# Nanobody side chains at the MANSC domain interface

This site on the MANSC domain of human MANSC domain-containing protein 1 poses a mixed chemical problem. Hydrophobic side chains from a helix and neighbouring strands lie among acidic and basic ones, so a binder must cover greasy surface without stranding charges away from water.

Target sequence: SLEDVVIDIQSSLSKGIRGNEPVYTSTQEDCINSCCSTKNISGDKACNLMIFDTRKTARQPNCYLFFCPNEEACPLKPAKGLMSY

Starting nanobody: EVQLVESGGGLVQAGGSLRLFCAASGFNVEDYVVSWLRQAPGKRREWVALIAYFGVINYADSVKDRFTISRDNAKNTVSLQMNSLKPEDTAIYFCARARVFAAPLGVGDYAYWGQGTQVTVSS

Predicted starting complex, target first:
């Protein structure tokens, strides 16, 4: 996992990243566990990349699960308060 | 209950501008992928623009540099500013929330739709 660094979602979109609707998890560990068990990103891909947004308050969706087809497709950028795995 | 309601459509002369609004309820627009799509008479529904979490914005090539998507999180609305309008932009414009994050997105990738607002561009 990486703190204060996140995939550059804008750049990754054109390079083939896929994601499901975000969900709420109470902890980063629960978000990681959700990624590890999710095999239906965009219908048929296993989750291999997640973002947990520590900036959210209340029970807003804060766990973002993705499939990144390769390392080059999902570049990273600095982002305070976000955690990637 | 998730709802999306479009407004701001109307009749405008070619070269003119129009601003569409999508009022959302049942979810926060900043947390999801929200798109504008359009359907011209006799044509398939086509994607126009999206705005998503983490500030992601993307446009169809045919509207790039003329249309601007934005959102107002306090009012929970997504807007589409349409400039330099052409008769080819005549269509029913729909606001929709996607079930996936991807590009390109097809019509089947959207879980919730508004009823649409008519935009007519006269020559």
């Amino acid at each position: 996992s990486l703190e204060d660094v996140v995939i550059d979602i804008q750049s990754s979109l054109s390079k083939g990243i896929r994601g499901n609707e975000p969900v709420y998890t109470s902890t980063q560990e629960d978000c990681i566990n959700s990624c590890c068990s999710t095999k239906n990103i965009s219908g048929d891909k296993a989750c291999n990349l997640m973002i947990f947004d520590t900036r959210k308050t209340a029970r807003q969706p804060n766990c973002y699960l993705f499939f990144c087809p390769n390392e080059e497709a999902c570049p990273l950028k600095p982002a305070k308060g976000l955690m990637s795995y | 209950e998730v709802q999306l309601v479009e407004s701001g459509g109307g009749l405008v002369q070619a070269g003119g501008s129009l601003r569409l609004f999508c009022a959302a309820s049942g979810f926060n627009v900043e947390d999801y992928v929200v798109s504008w799509l359009r359907q011209a008479p006799g044509k398939r529904r086509e994607w126009v623009a999206l705005i998503a979490y983490f500030g992601v914005i993307n446009y169809a090539d045919s509207v790039k540099d003329r249309f601007t998507i934005s959102r107002d999180n306090a009012k929970n609305t997504v807007s589409l500013q349409m400039n330099s309008l052409k008769p080819e932009d005549t269509a029913i414009y729909f606001c929709a929330r996607a079930r996936v994050f991807a590009a390109p997105l097809g019509v089947g990738d959207y879980a919730y739709w508004g009823q649409g607002t008519q935009v007519t561009v006269s020559s």

Nothing here was measured in an experiment; structures and binding effects alike were computed. Numbering runs sequentially along each chain, not by an antibody scheme.

At the start, the nanobody's CDR2 lay against target I9, Q10, Y64 and F66, CDR1 reached target K56 and P61, and CDR3 met target L13, G19 and E21. Each mutant was made from, and compared with, the best design so far, called the baseline.

## N28L and V100Y

N28 in CDR1, which grazed target Q60, became leucine, and V100 in CDR3, which brushed target G19, N20 and S42, became tyrosine. Predicted affinity was essentially unchanged, and neither swap was kept. L28 stayed marginal and Y100 rested on target S42, while binder D31 and Y32 lost their packing on target P61, possibly an even trade.

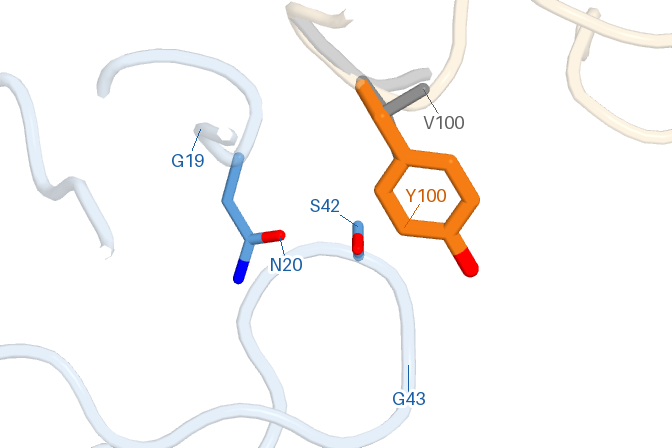
V100Y near target G19, N20, S42 and G43, with the old side chain gray, the new one orange and target residues blue. Only one of the repeated predictions is pictured each time, with dashes for its possible hydrogen bonds; some don't hold up in repeat predictions, and the text doesn't count them.

## F101L

Leucine replaced F101 in CDR3, which lay against target I9, L13, I17, G19 and F66. The mutant ranked about level with the baseline and was set aside. L101 packed only against target L13 but preserved the backbone hydrogen bond with target G19, suggesting that much of the ring's contact was dispensable.

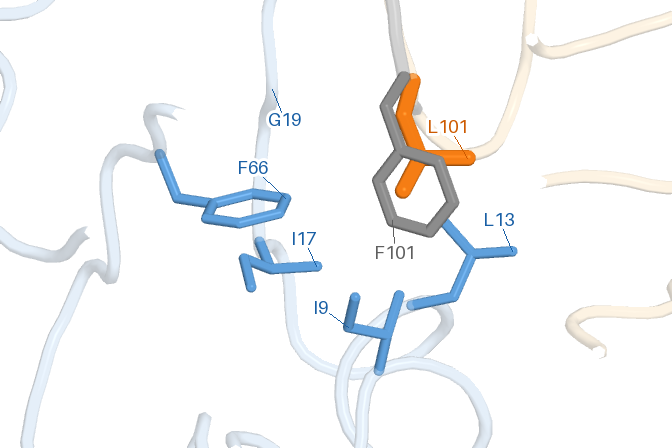
F101L among target I9, L13, I17, G19 and F66.

## F54Y and R99I

F54 in CDR2, seated against target I9, I51, Y64 and L82, became tyrosine, while R99 in CDR3, skimming target N20 and E21, became isoleucine. A slight predicted gain made this the new baseline. Y54 exchanged contact with target I51 for packing and a hydrogen bond with target D53. I99 leaned on target E21, and binder Y53 reached target I9. A hydroxyl suits a nearby carboxylate, but either swap could have contributed.

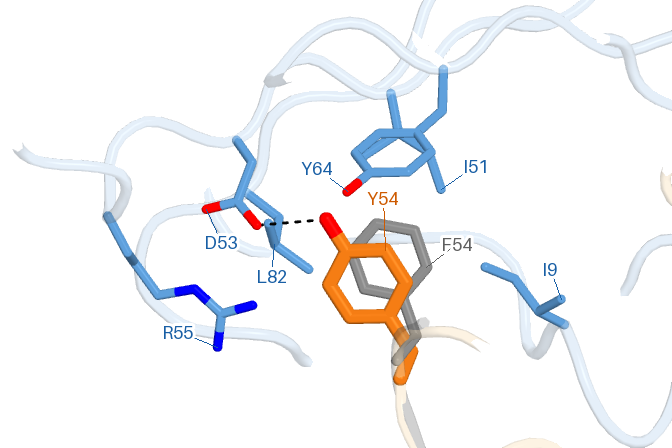
F54Y with target I9, I51, D53, R55, Y64 and L82.

## D31N and Y53V

Asparagine replaced D31 in CDR1, which formed a salt bridge with target K56, hydrogen-bonded to Q60 and touched P61. Valine replaced Y53 in CDR2, which covered target I9, Y64 and F66. The mutant ranked far worse and was dropped. It could not be placed reliably on the target, perhaps because it lacked the charge, the ring or both.

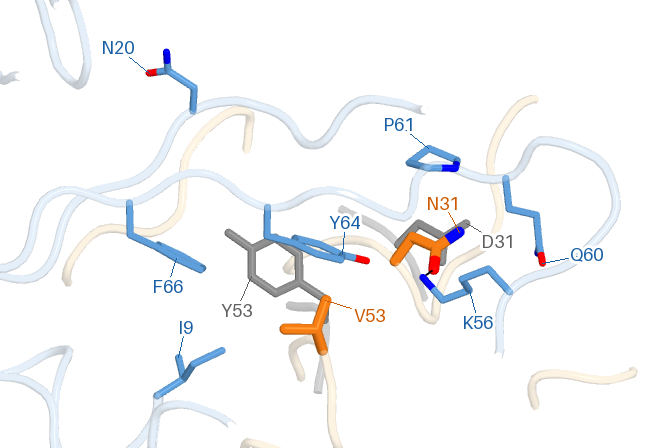
D31N and Y53V with target I9, K56, Q60, P61, Y64 and F66.

## Y32W and Y53L

Y32 in CDR1, resting on target P22 and P61, became tryptophan, and binder Y53, over target I9, Y64 and F66, became leucine. The predicted loss was large, so the baseline stood. No dependable binding geometry emerged. Tryptophan may have been too bulky beside the prolines, but its effect was not isolated.

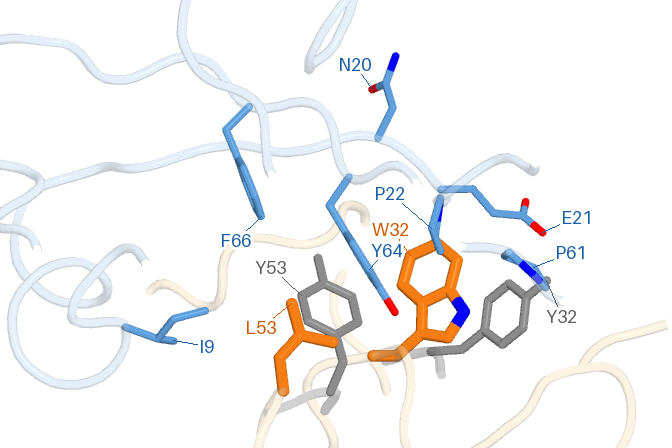
Y53L and Y32W with target I9, P22, P61, Y64 and F66.

## N28Y and Y53I

Binder N28, at the fringe of target Q60, became tyrosine, and binder Y53, on target I9, Y64 and F66, became isoleucine. The ranking hardly moved, and the pair was not adopted. Y28 settled against target Q60, and I53 retained target I9 and Y64. A ring at position 53 therefore seemed unnecessary, at least alongside Y28.

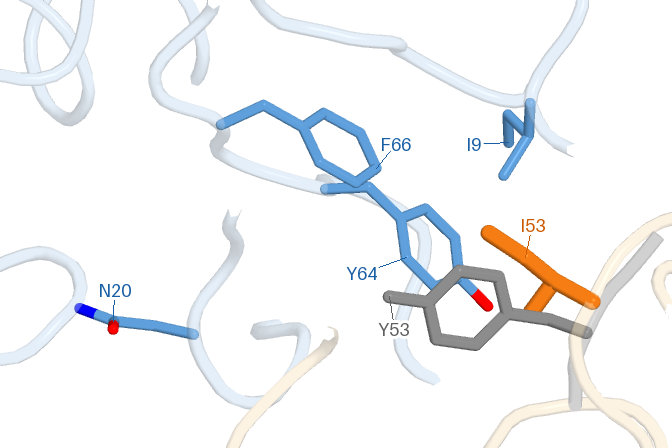
Y53I beside target I9, N20, Y64 and F66.

## Y54D

Aspartate replaced binder Y54, which contacted target I9, Y64 and L82 and hydrogen-bonded to target D53. Predicted affinity was far lower, and the swap was discarded. The modelled placement was uncertain. The swap probably both removed hydrophobic cover and brought a negative charge toward the target's aspartate.

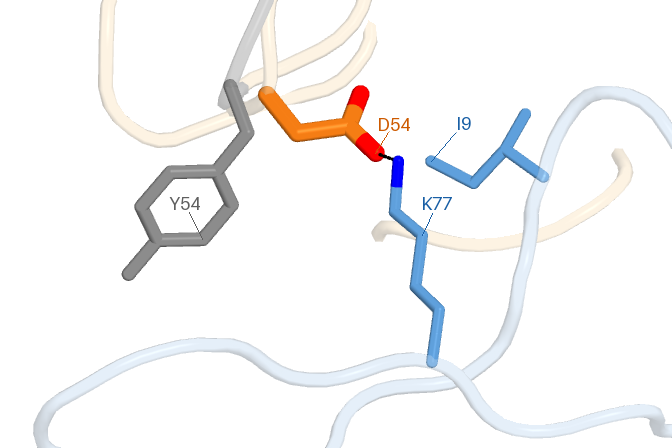
Y54D with target I9 and K77, the old binder laid onto the new pose.

## I99K and F101I

In CDR3, I99, against target E21, became lysine, and F101, against target I9, L13, I17, G19 and F66, became isoleucine. No appreciable change was predicted, and the baseline stayed. K99 made a backbone hydrogen bond with target E21, but no salt bridge. I101 retained target L13, F66 and the backbone bond to G19, again suggesting that an aliphatic side chain could serve.

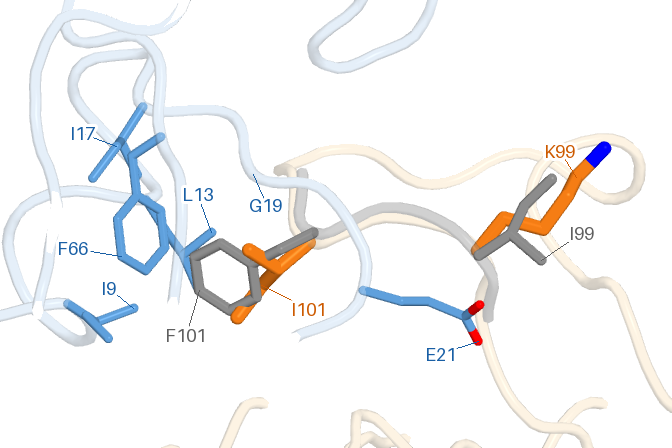
F101I and I99K with target I9, L13, I17, G19, E21 and F66.

## V56Y and I57T

In CDR2, tyrosine replaced V56, which sat on target I9 and Q10, and threonine replaced I57, whose backbone hydrogen-bonded to target Q10. The pair was expected to reduce affinity and was not kept. Y56 packed against target I7 and I9 and bonded to the I7 backbone, but T57 lost the Q10 bond. Binder Y53 and Y54 also left target I9, so the larger residue may have displaced its neighbours.

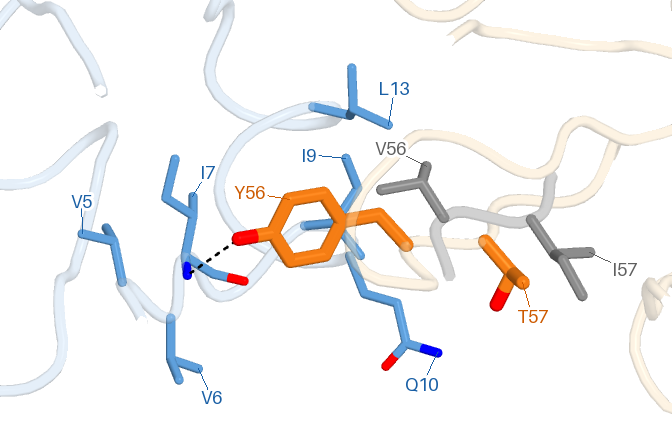
V56Y and I57T with target V5, V6, I7, I9, Q10 and L13.

## N28T and Y54F

Binder N28, just reaching target Q60, became threonine, and binder Y54, hydrogen-bonded to target D53, reverted to phenylalanine. This mutant ranked about the same, leaving Y54 in the baseline. T28 made no lasting contact, while F54 lost the hydrogen bond and regained target I51. The ring apparently mattered more than its hydroxyl.

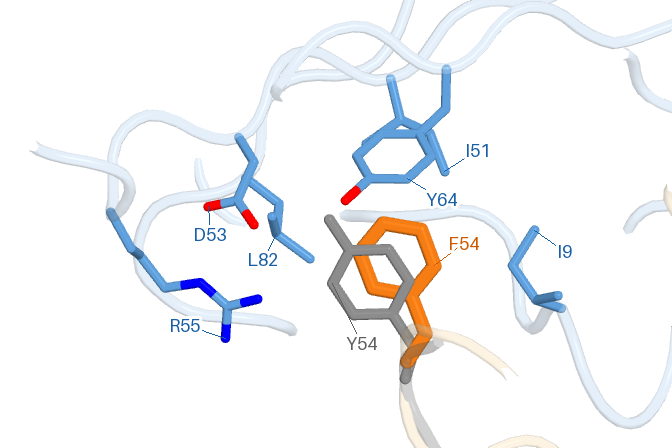
Y54F with target I9, I51, D53, R55, Y64 and L82.

## P104D

P104 in CDR3, which had no persistent contact with the target, became aspartate. Predicted affinity was higher, and the swap joined the baseline. D104 formed a salt bridge with target R18, and binder I99 gained a backbone hydrogen bond with target E21. Charge pairing was the likely cause, although removing proline may also have let the loop settle.

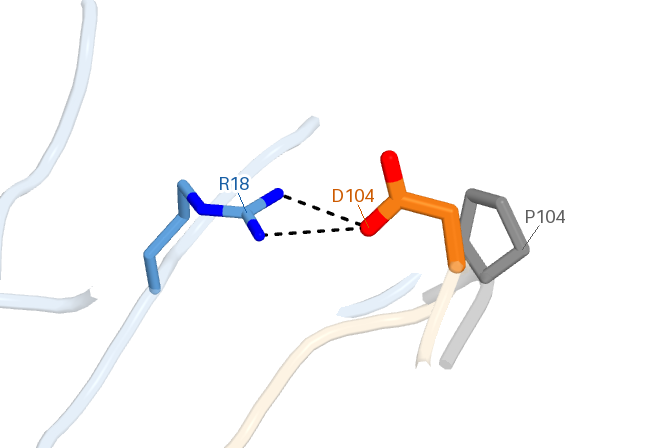
P104D beside target R18.

## G55A

Alanine replaced G55 in CDR2, which only brushed target Q10. The swap was predicted to be neutral and was left out. A55 remained just as peripheral, suggesting room for a methyl group but little for it to do.

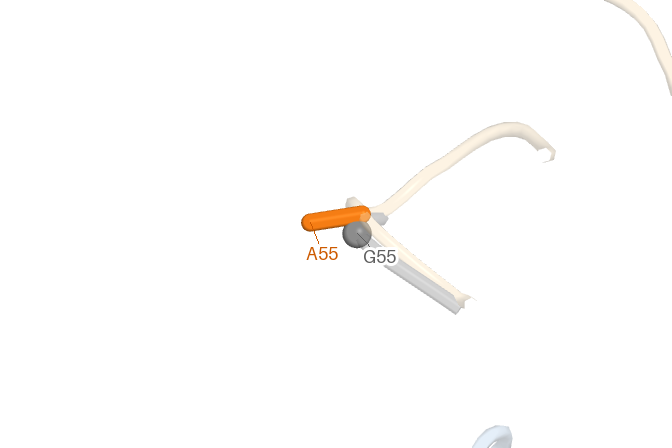
G55A, with no target residue close enough to be drawn.

## Y54I and G55H

Binder Y54, against target I9, D53, Y64 and L82, became isoleucine, and binder G55, near target Q10, became histidine. A large predicted loss ruled the pair out. I54 touched only target I51 and Y64, and H55 merely grazed target Q10 and R55. A short branched side chain probably could not stand in for the ring, though histidine may have added to the cost.

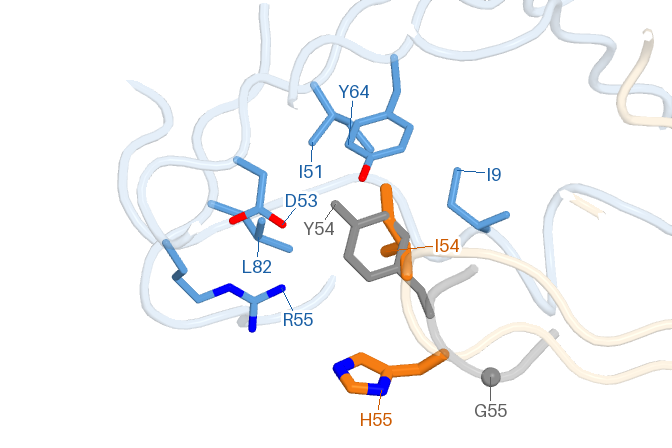
Y54I and G55H with target I9, I51, D53, R55, Y64 and L82.

## Y32W and F101N

Tryptophan replaced binder Y32, on target P22 and P61, and asparagine replaced binder F101, on the hydrophobic patch around target L13. The mutant ranked far worse, and the baseline held. No trustworthy pose was found. Crowding at position 32 and a polar amide at 101 were both plausible causes.

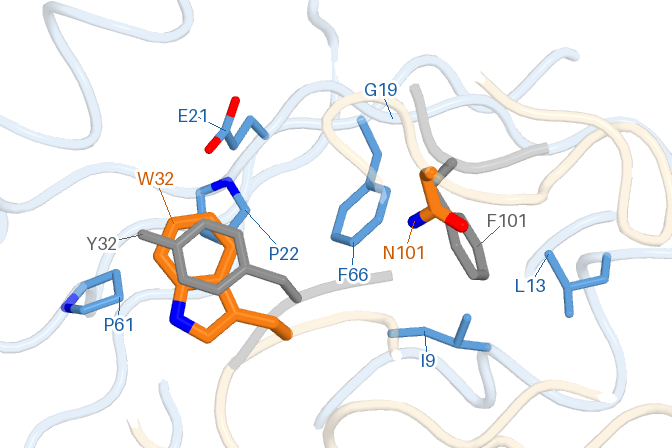
F101N and Y32W with target I9, L13, G19, P22, P61 and F66.

## V56W and A102E

Binder V56, on target I9 and Q10, became tryptophan, and A102 in CDR3, against target R18, became glutamate. Predicted affinity was lower, so neither went forward. E102 formed a salt bridge with target R18 and a hydrogen bond to S42, and W56 reached target V6. However, binder Y53 and Y54 lost target I9, as in the V56Y mutant, again hinting that bulk at 56 disturbed CDR2.

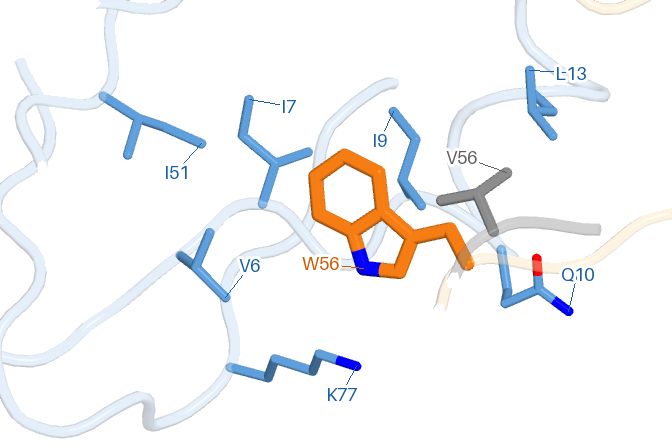
V56W with target V6, I7, I9, Q10, L13, I51 and K77.

## Y32N and Y54V

Binder Y32, against target P22 and P61, became asparagine, and binder Y54, against target I9, D53, Y64 and L82, became valine. These swaps were expected to reduce affinity sharply and were dropped. The complex was too uncertain for contacts to be read, and losing either ring could have been responsible.

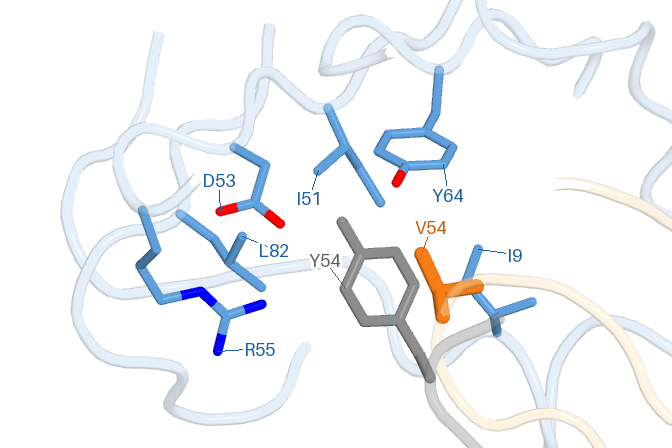
Y54V with target I9, I51, D53, R55, Y64 and L82.

## N28T and A102Y

Threonine replaced binder N28, which skimmed target Q60, and tyrosine replaced binder A102, which touched target R18. Predicted affinity held roughly steady, and the baseline was retained. Y102 lay against target R18, but binder D104 lost its salt bridge there. New contacts, including a backbone hydrogen bond from binder D31 to target Y64, may have compensated.

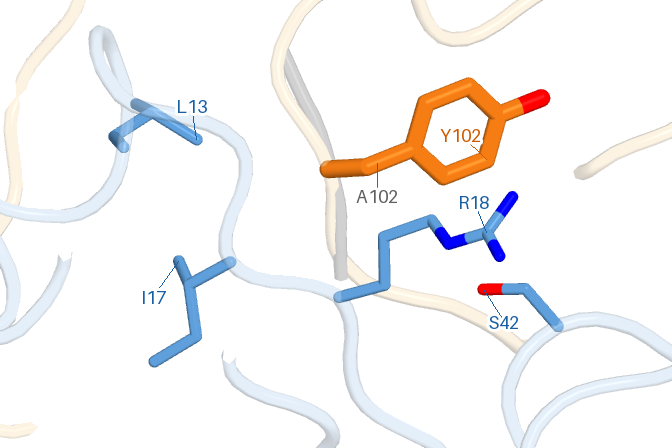
A102Y near target L13, I17, R18 and S42.

## I57H

Binder I57, hydrogen-bonded through its backbone to target Q10, became histidine. The mutant ranked much like the baseline and did not replace it. H57 kept that bond, consistent with a contact that needed no isoleucine side chain.

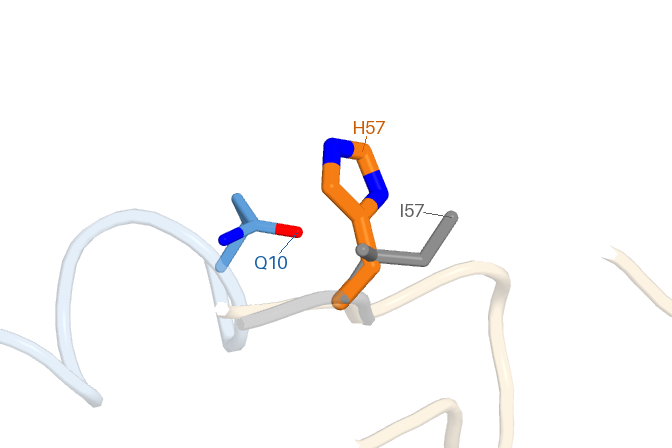
I57H beside target Q10.

## R97Y and F101L

In CDR3, tyrosine replaced R97, which formed a salt bridge with target E21, and leucine replaced F101, which covered target I9, L13, I17, G19 and F66. The result was a predicted gain, and both swaps were kept. Y97 lay against target E21 and hydrogen-bonded to it, while L101 retained target L13 and the backbone bond with G19. Since F101L alone had been neutral, R97Y was the likelier source, although that comparison used an earlier baseline. Tyrosine may have engaged the glutamate at a lower cost in shed water than arginine.

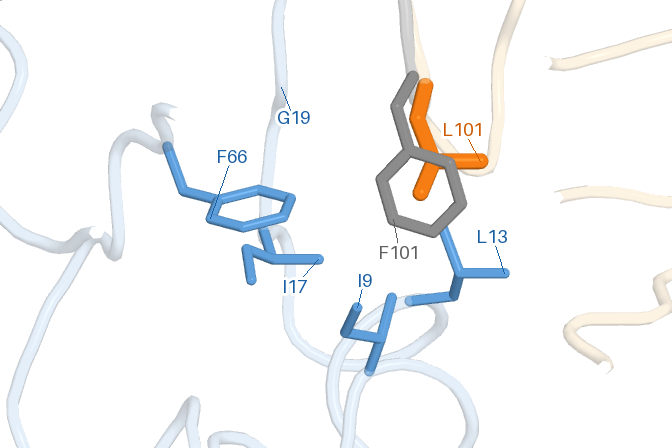
F101L with target I9, L13, I17, G19 and F66.

## The resulting design

The best design carried F54Y, R97Y, R99I, F101L and P104D. It ranked far better than the starting nanobody, and its interface was predicted with moderate confidence.

Final sequence: EVQLVESGGGLVQAGGSLRLFCAASGFNVEDYVVSWLRQAPGKRREWVALIAYYGVINYADSVKDRFTISRDNAKNTVSLQMNSLKPEDTAIYFCAYAIVLAADLGVGDYAYWGQGTQVTVSS

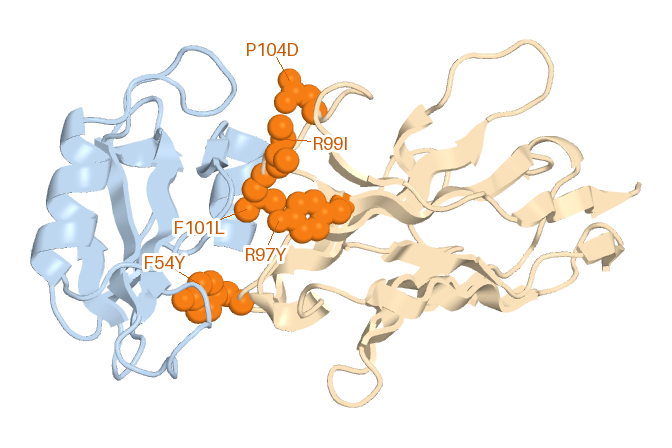
The whole final complex, with the target pale blue, the binder pale orange and side chains that differ from the start as orange spheres.

## What this target wants from a binder

In CDR2, the predictions favored an aromatic ring at position 54, against target Y64 and L82, with tyrosine also able to bond to target D53. Aspartate there was strongly disfavored, as were the paired mutants containing isoleucine or valine. Position 53 covered target I9 and Y64 as tyrosine or isoleucine, whereas valine and leucine appeared only in pairs with large predicted losses. Compact valine seemed preferable to a large aromatic at 56.

In CDR3, the predictions favored aspartate at 104 facing target R18, probably tyrosine at 97 facing target E21, and a hydrophobic residue at 101 on target L13. Backbone hydrogen bonds tied positions 99 and 101 to target E21 and G19.

In CDR1, the results supported keeping D31 opposite target K56 and Y32 against target P22 and P61. Every mutant that altered either ranked far worse, although each carried a second swap. Position 28 offered little. Overall, the predictions favored adding polar partners for the target's charged residues while leaving the CDR1 contacts and the ring at 54 in place.